# Mutating a minibinder against a winged helix-turn-helix regulator

The target is a winged helix-turn-helix transcriptional regulator from Pseudomonadota.

Target sequence: MIARQMRKLFDASVGEIGITRSQWTTIAVVSGKPGATQREIAEILEMSEASAGRVIDRLCADGMLERRPKEDDRRAHTVWLTPAAAPVLEKLSTLATGHEATVFAGMSADEIDTLERLLGKVYANVTERKGENC

Starting binder: SSAFERLRAMLRRSRRFWEMAREIAKALREENEEEGDEEMEELIEALEELADYFESFIELFPGLA

Co-folded model of the target and the binder:
């Protein structure tokens, strides 16, 4: 339920910059896995290779992505970001900061770091006892 | 230094919180099954809700983290 609401709000915000959900998710995948093949991108996004190919082609035509031949297989191509994708990544980062700030509202960066560290101690205690002879 | 690096850092932090909250809640549920402590049940549910929130955020960025 929360995921559906968050997705709607995020899609609306990104729509203001003139790209579709398929386009920004593809840019995000390539940013995390530079040099991925069309098949790998399609698998991550859970779409057909044909659909992924159309989105990649559109992003290449817009100058956001480029294809490069794979060294070991001249028919295979790897997909890379161009510098033109940087503004899209900046807007995604800004939107993500806003969503992250919702859960940590009223907390400083130092308080968030402290919470993470303290939960890490609890996590270690409960997982070590569960999984090992202590 | 870049917006890209900041986005990846936020996603990694969210993944750590998600994993910690989910596993702590699971361990506490196993210990609380027979006792039924209401305060412990409230804590477990809060951890599960926190884990659900971070999962929803992570799923916005498939393959990035």
């Amino acid at each position: 339920m929360i995921a559906r609401q968050m997705r709607k709000l995020f899609d609306a915000s990104v729509g203001e910059i003139g790209i579709t959900r398929s386009q920004w998710t593809t840019i995000a995948v390539v940013s995390g896995k530079p040099g991925a093949t069309q098949r790998e991108i399609a698998e991550i996004l859970e779409m057909s290779e044909a659909s992924a190919g159309r989105v990649i082609d559109r992003l290449c035509a817009d100058g956001m992505l480029e294809r490069r031949p794979k060294e070991d297989d001249r028919r295979a191509h790897t997909v890379w970001l161009t510098p033109a994708a940087a503004p899209v990544l900046e807007k995604l980062s800004t939107l993500a900061t806003g969503h992250e700030a919702t859960v940590f509202a009223g907390m400083s960066a130092d308080e968030i770091d402290t919470l993470e560290r303290l939960l890490g101690k609890v996590y270690a205690n409960v997982t070590e006892r569960k999984g090992e002879n202590c | 230094s870049s917006a890209f690096e900041r986005l990846r850092a936020m996603l990694r932090r969210s993944r750590r919180f998600w994993e910690m909250a989910r596993e702590i809640a699971k361990a506490l549920r196993e210990e609380n099954e027979e006792e039924g402590d209401e305060e412990m049940e409230e804590l477990i549910e809060a951890l599960e809700e926190l884990a659900d929130y971070f999962e929803s955020f992570i799923e916005l960025f498939p393959g990035l983290a």

Every structure and outcome here comes from computed predictions, and none has been measured.

## F57L/L64E

Problem: By your best estimate, does F57L/L64E strengthen, weaken or preserve binding?

Solution: It weakens predicted binding. In the binder's second helix, F57 rests on target A96 and H99, whereas the smaller leucine meets target E100. In the binder's tail, L64E trades a nonpolar contact with target A28 for a hydrogen bond to the backbone of target G32. Lost hydrophobic packing at either site could be responsible. The starting design remains the incumbent, the best so far and the basis for the next variant.

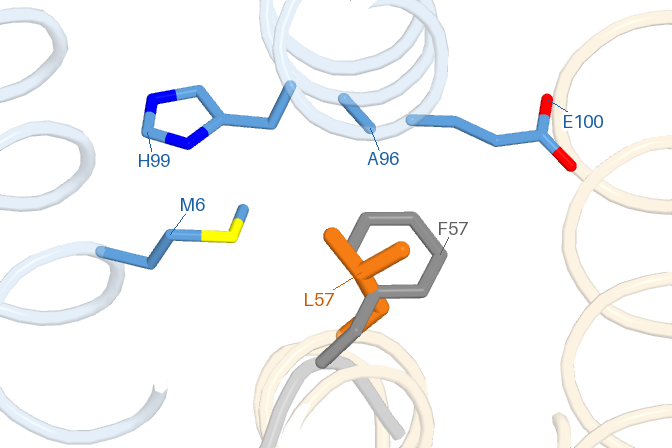
F57L, with the old side chain gray, the new one orange, and target M6, A96, H99 and E100 blue. The close-ups each come from a single predicted structure, whose polar contacts are dashed; the text follows the consensus of the predictions, so the two can differ.

## R16T/Y53D

Problem: Can you tell whether R16T/Y53D improves or worsens binding?

Solution: It worsens binding in the model, so the incumbent stays. On the binder's first helix, T16 still touches target E116 but cannot form arginine's salt bridge. On the second, D53 gives up tyrosine's contacts with target M6, V103 and the H99 backbone, moving to target I2 and A3. Either loss might outweigh its new hydrogen bond to the target's A3 backbone.

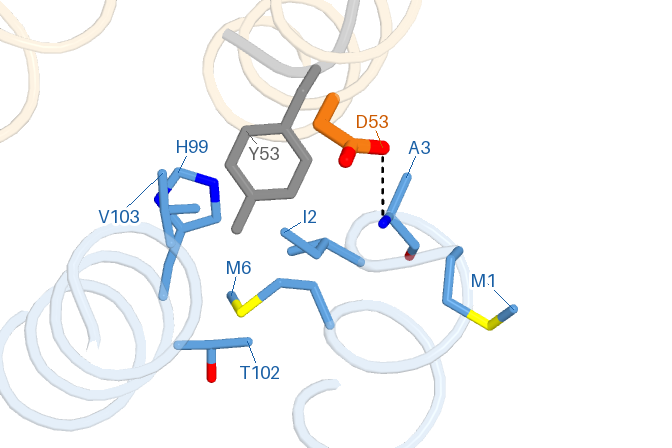
Y53D among target I2, A3, M6, H99 and V103.

## F17L/E19G

Problem: How does binding shift, if at all, with F17L/E19G?

Solution: Predicted binding shifts downward, and the pair is dropped. Binder F17 spans target F104, L115, E116 and L119, but leucine reaches only E116, apparently leaving a hydrophobic patch uncovered. Glycine removes binder E19's hydrogen bond to target Y123 and may also loosen the first helix.

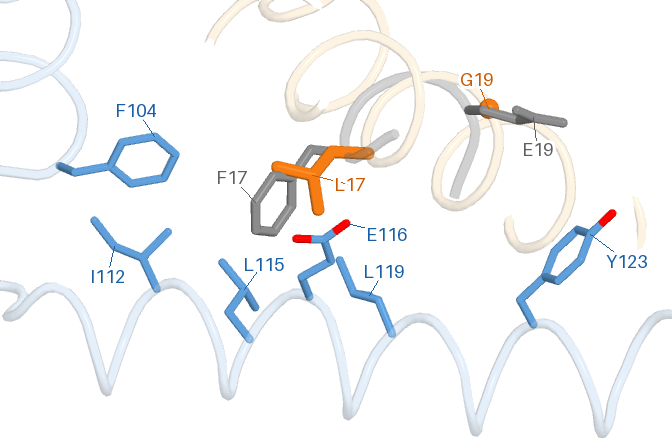
F17L/E19G beside target F104, L115, E116, L119 and Y123.

## R13Y/G63Q

Problem: Is the binder improved by R13Y/G63Q?

Solution: It appears not; predicted binding is far worse, and the incumbent stands. Binder R13 lies against target I112, near several acidic residues, while G63 in the tail only grazes target I44. The variant cannot be placed reliably on the target, so its contacts are unknown. Losing a positive charge is a plausible cause, though the glycine's flexibility could also matter.

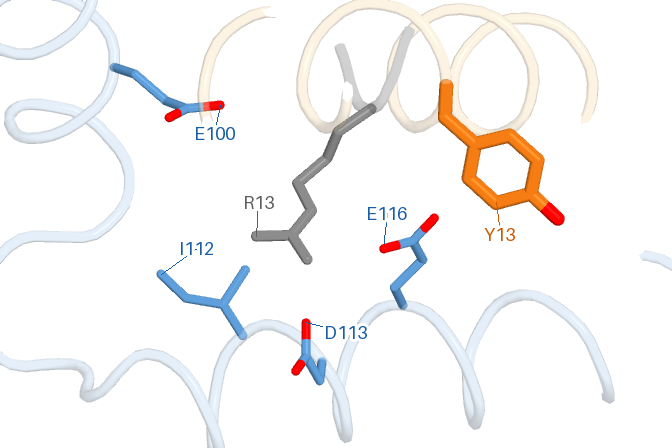
R13Y laid onto the earlier design's pose, with target E100, I112, D113 and E116.

## R13E/E59L

Problem: Might R13E/E59L make this a weaker binder, or not?

Solution: It is predicted to be far weaker and is discarded. Again the modelled placement is too uncertain to read new contacts. Binder E59 has no steady target partner to lose, so suspicion falls on R13E, which would put a negative charge among the acids around target I112. The pairing leaves this unproven.

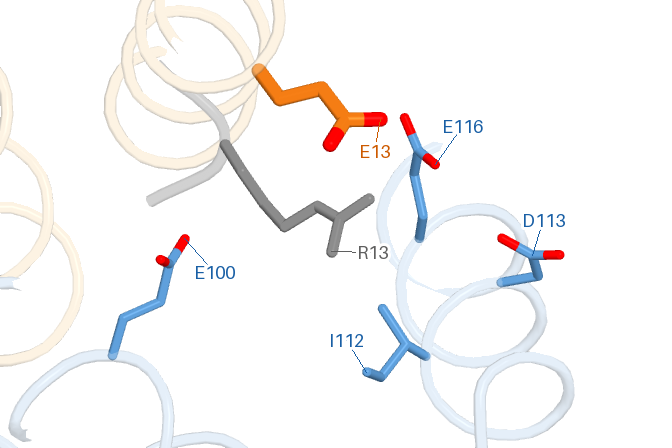
R13E with target E100, I112, D113 and E116.

## I24L

Problem: Would you expect I24L to strengthen, weaken or preserve binding?

Solution: It weakens binding greatly, by this estimate, so isoleucine stays. Binder I24 sits on target V122 and Y123, while leucine sits on Y123 and V126. Binder A27 loses its own contact with V126, and binder E19 its hydrogen bond to Y123. A new hydrogen bond from binder R6 to target S93 does not compensate. The two side chains are equal in size, so branching probably governs how this stretch of the first helix seats.

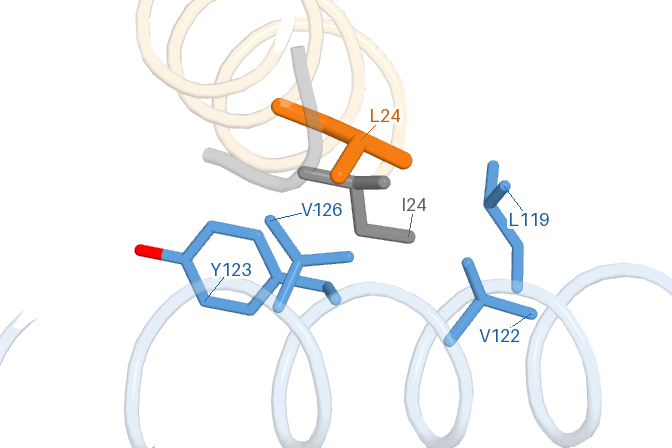
I24L against target L119, V122, Y123 and V126.

## Y53E/L60M

Problem: Does Y53E/L60M improve or worsen binding?

Solution: It improves predicted binding and becomes the incumbent. Binder E53 leaves tyrosine's site on target M6 and V103 for target M1 and I2, hydrogen bonding to the target's I2 and A3 backbone and to H99. Exposed amides at the start of a helix suit a carboxylate, and glutamate may bridge to H99 where the shorter aspartate cannot. Binder M60 keeps target R7 and exchanges M6 and F10 for W24 and L95, a reach that suits its flexible chain. Neither mutation can claim the gain alone.

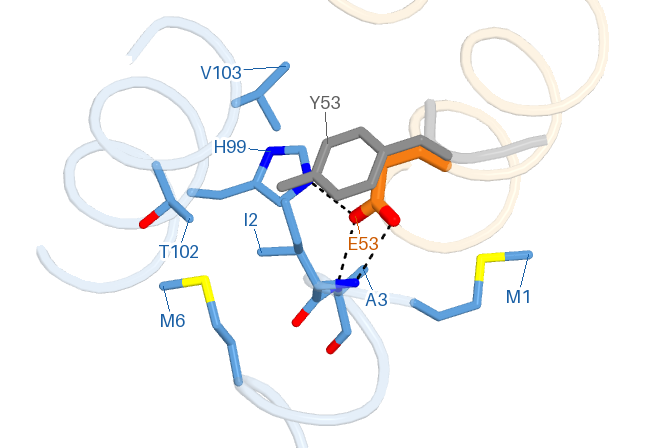
Y53E among target M1, I2, A3, M6, H99 and V103.

## F4V/F54Q

Problem: Which way, if any, does F4V/F54Q shift binding?

Solution: It shifts upward in the prediction, and both mutations carry forward. Binder F4 touches target S31 and G32; valine keeps S31 and finds the nonpolar L89. Binder Q54 only brushes target H99, V103 and F104, where phenylalanine packs, so its own contacts do not explain the gain. Elsewhere, binder R13 gains a salt bridge to target E100 and binder F17 reaches target I112. Removing bulk may let the helices settle differently.

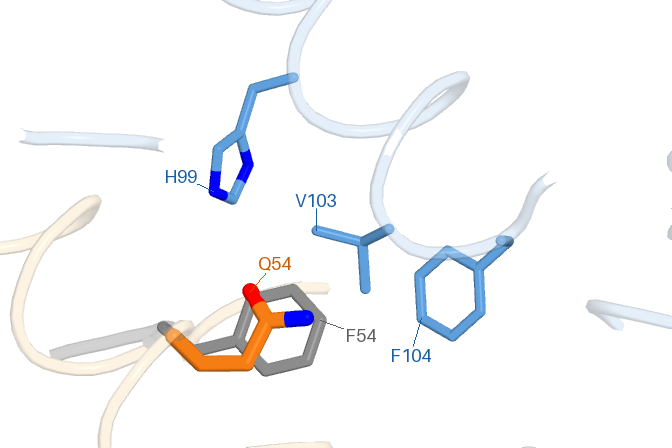
F54Q beside target H99, V103 and F104.

## R16K/F17M

Problem: Is R16K/F17M an improvement on the incumbent?

Solution: It appears not; computed binding worsens, and neither mutation is kept. Binder K16 preserves the salt bridge to target E116. Binder M17 retains target F104, L115 and E116 but loses I112 and L119. As with leucine, the patch seems to prefer a broad aromatic ring, although neither replacement is tested alone.

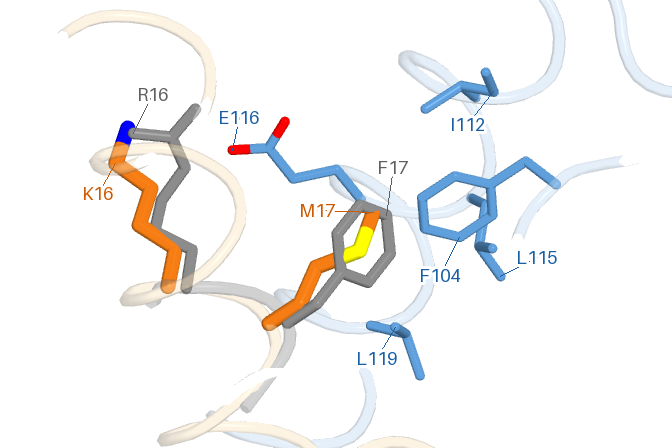
R16K/F17M with target F104, I112, L115, E116 and L119.

## M10K

Problem: Might M10K make this a weaker binder, or not?

Solution: It is predicted to be stronger, in fact, and becomes the incumbent. On the binder's first helix, M10 touches target A96 and T97. Lysine keeps A96 and adds a salt bridge to target E100, while binder L50 gains target F104. Lysine probably suits this spot because its hydrocarbon stem can pack while its charged tip meets the acid.

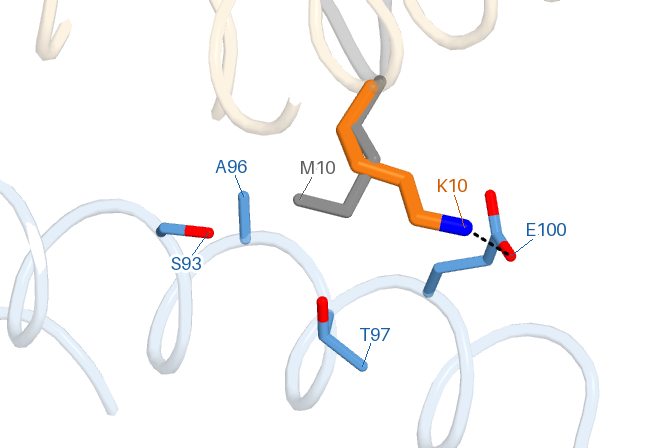
M10K near target S93, A96, T97 and E100.

## R16T/M20L

Problem: What is your estimate for R16T/M20L: stronger, weaker or preserved binding?

Solution: Weaker, by this estimate, so the incumbent holds. Binder T16 again forfeits the salt bridge to target E116. Binder L20 keeps methionine's contacts with target L119 and Y123 but swaps E116 for G120. Both variants containing R16T fare worse, which suggests that the bridge matters, though each carries another mutation.

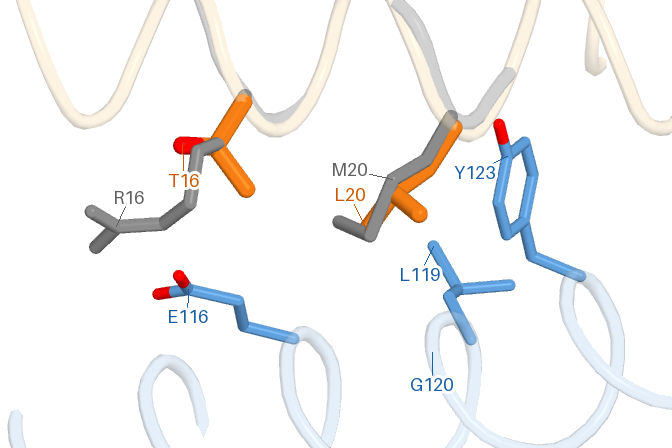
R16T/M20L beside target E116, L119, G120 and Y123.

## V4T/E23N

Problem: Can you say whether V4T/E23N improves or worsens binding?

Solution: Neither; it looks neutral in the model and is not adopted. Binder T4 keeps target S31 but loses L89, binder N23 lies on target Y123 as glutamate does, and binder P62 picks up target T25. The contact with Y123 seems not to require a charge, although opposing effects could be cancelling.

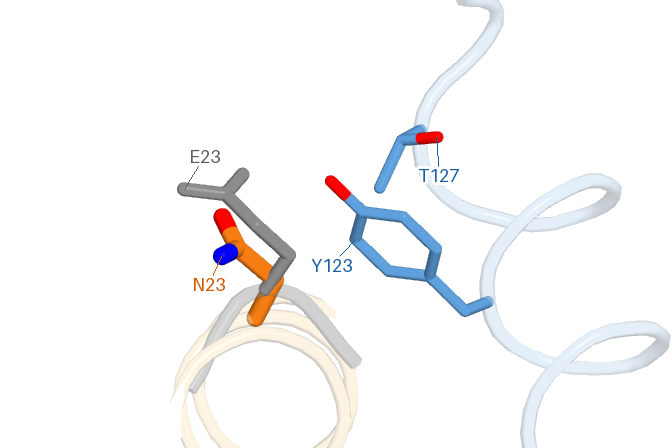
E23N with target Y123 and T127.

## E30R

Problem: How, if at all, does binding move with E30R?

Solution: Predicted binding hardly moves, and E30 stays. Late in the binder's first helix, a salt bridge to target K130 gives way to an arginine near the likewise positive target R129. These contacts would suggest a penalty and do not explain the tie. Water may screen charges at this edge of the interface.

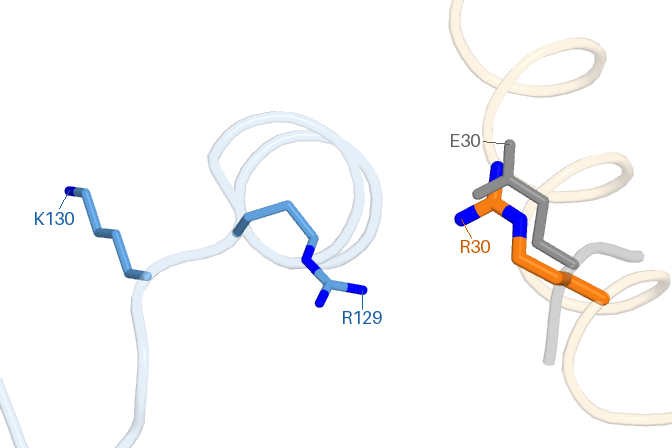
E30R near target R129 and K130.

## S56W

Problem: Does S56W make the binder better?

Solution: It appears not; modelled binding worsens, so serine is retained. Binder S56 scarcely meets target M1 and A3, whereas tryptophan lies against target R7, F10 and H99. However, binder E53, a helical turn away, loses its packing on target M1 and I2 and its hydrogen bond to the I2 backbone. The large ring seems to disturb contacts worth more than those it adds.

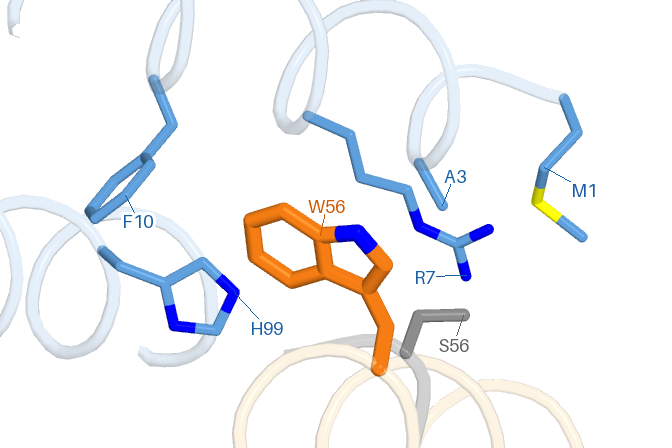
S56W among target M1, A3, R7, F10 and H99.

## R13Q/F57H

Problem: Would R13Q/F57H leave this a weaker binder, or not?

Solution: It is predicted to be much weaker and is set aside. In the incumbent, binder R13 forms salt bridges with target E100, D113 and E116; neutral glutamine offers only hydrogen bonds to D113 and E116. Binder F57 covers target A3, A96 and H99, while the more polar histidine just skims A96. Both losses may count, but every variant that replaces R13 falls far behind, consistent with a need for positive charge there.

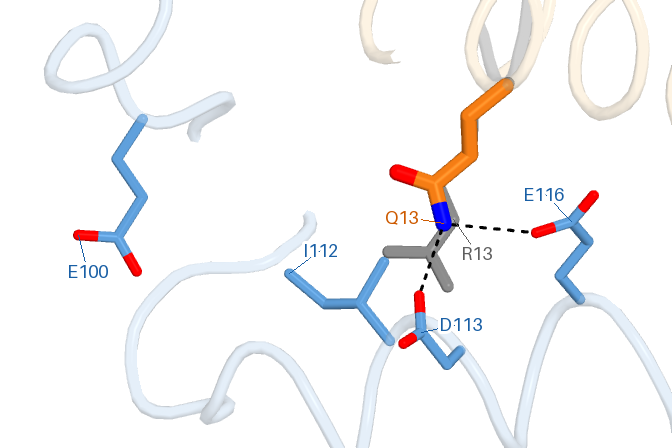
R13Q with target E100, I112, D113 and E116.

## R8L

Problem: Do you estimate that R8L strengthens, weakens or preserves binding?

Solution: It preserves binding, by this estimate, and the incumbent is unchanged. Binder R8 makes only glancing contact with target S31 and G32, and leucine with G32 alone. Binder E53 gains target V103 without evident benefit. Position 8 is probably too peripheral for this change in chemistry to matter.

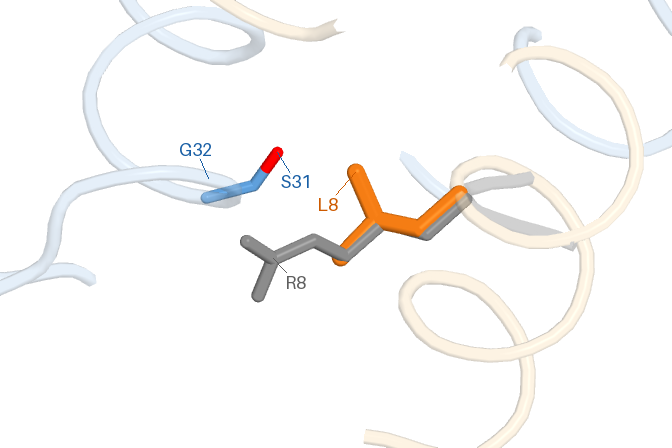
R8L beside target S31 and G32.

## E53S/S56A

Problem: Is binding improved or worsened by E53S/S56A?

Solution: Predicted binding worsens sharply, and the pair is rejected. Binder S53 loses glutamate's hydrogen bonds to target H99 and the I2 and A3 backbone, along with its packing on M1 and I2. Binder A56 settles onto target A3, but binder F57 and M60 both lose that residue. Serine's short reach is the likeliest cause, though S56A may contribute.

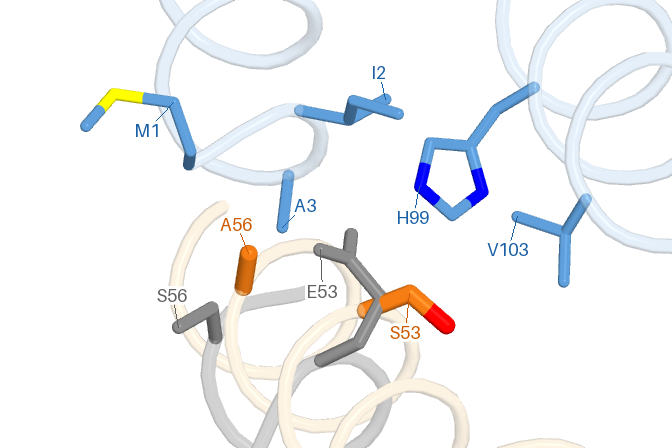
E53S/S56A among target M1, I2, A3, H99 and V103.

## The resulting design

The best design carries F4V/M10K/Y53E/F54Q/L60M. It is predicted to bind far better than the start, and its interface is modelled with confidence.

Final sequence: SSAVERLRAKLRRSRRFWEMAREIAKALREENEEEGDEEMEELIEALEELADEQESFIEMFPGLA

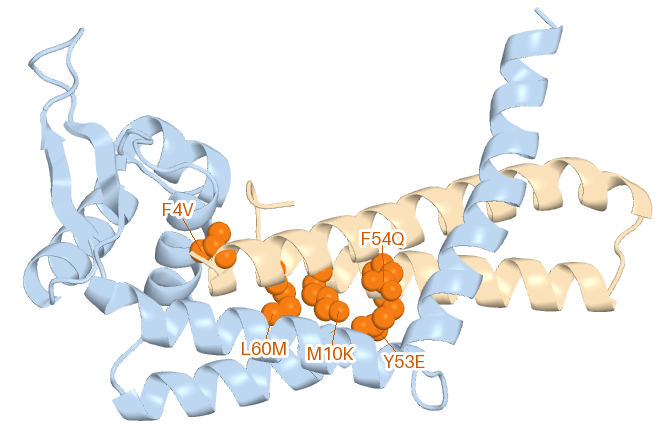
The whole final complex, with the target pale blue, the binder pale orange and side chains that differ from the start as orange spheres.

## What this target wants

Along the binder's first helix, the predictions favor long, positive side chains at K10, R13 and R16, facing target E100, D113 and E116. Beside them they favor closely fitted hydrophobic residues: aromatic F17, flexible M20 and beta-branched I24, covering the target surface from F104 and L115 to V122 and Y123. The evidence for K10 and I24 is the most direct, since it comes from single mutations.

On the second helix, they favor a glutamate at 53 that reaches the target's N-terminal backbone and H99, phenylalanine at 57 over target A96 and H99, and methionine at 60 against target R7 and W24. The smaller binder residues V4 and Q54 are favored as a pair, while binder positions 8, 23 and 30 tolerate the replacements tried.

The predictions argue against removing the binder's positive charge at 13 or 16, replacing the phenyl rings at 17 or 57, changing the branching at 24, shortening E53, or crowding it with a bulky residue at 56.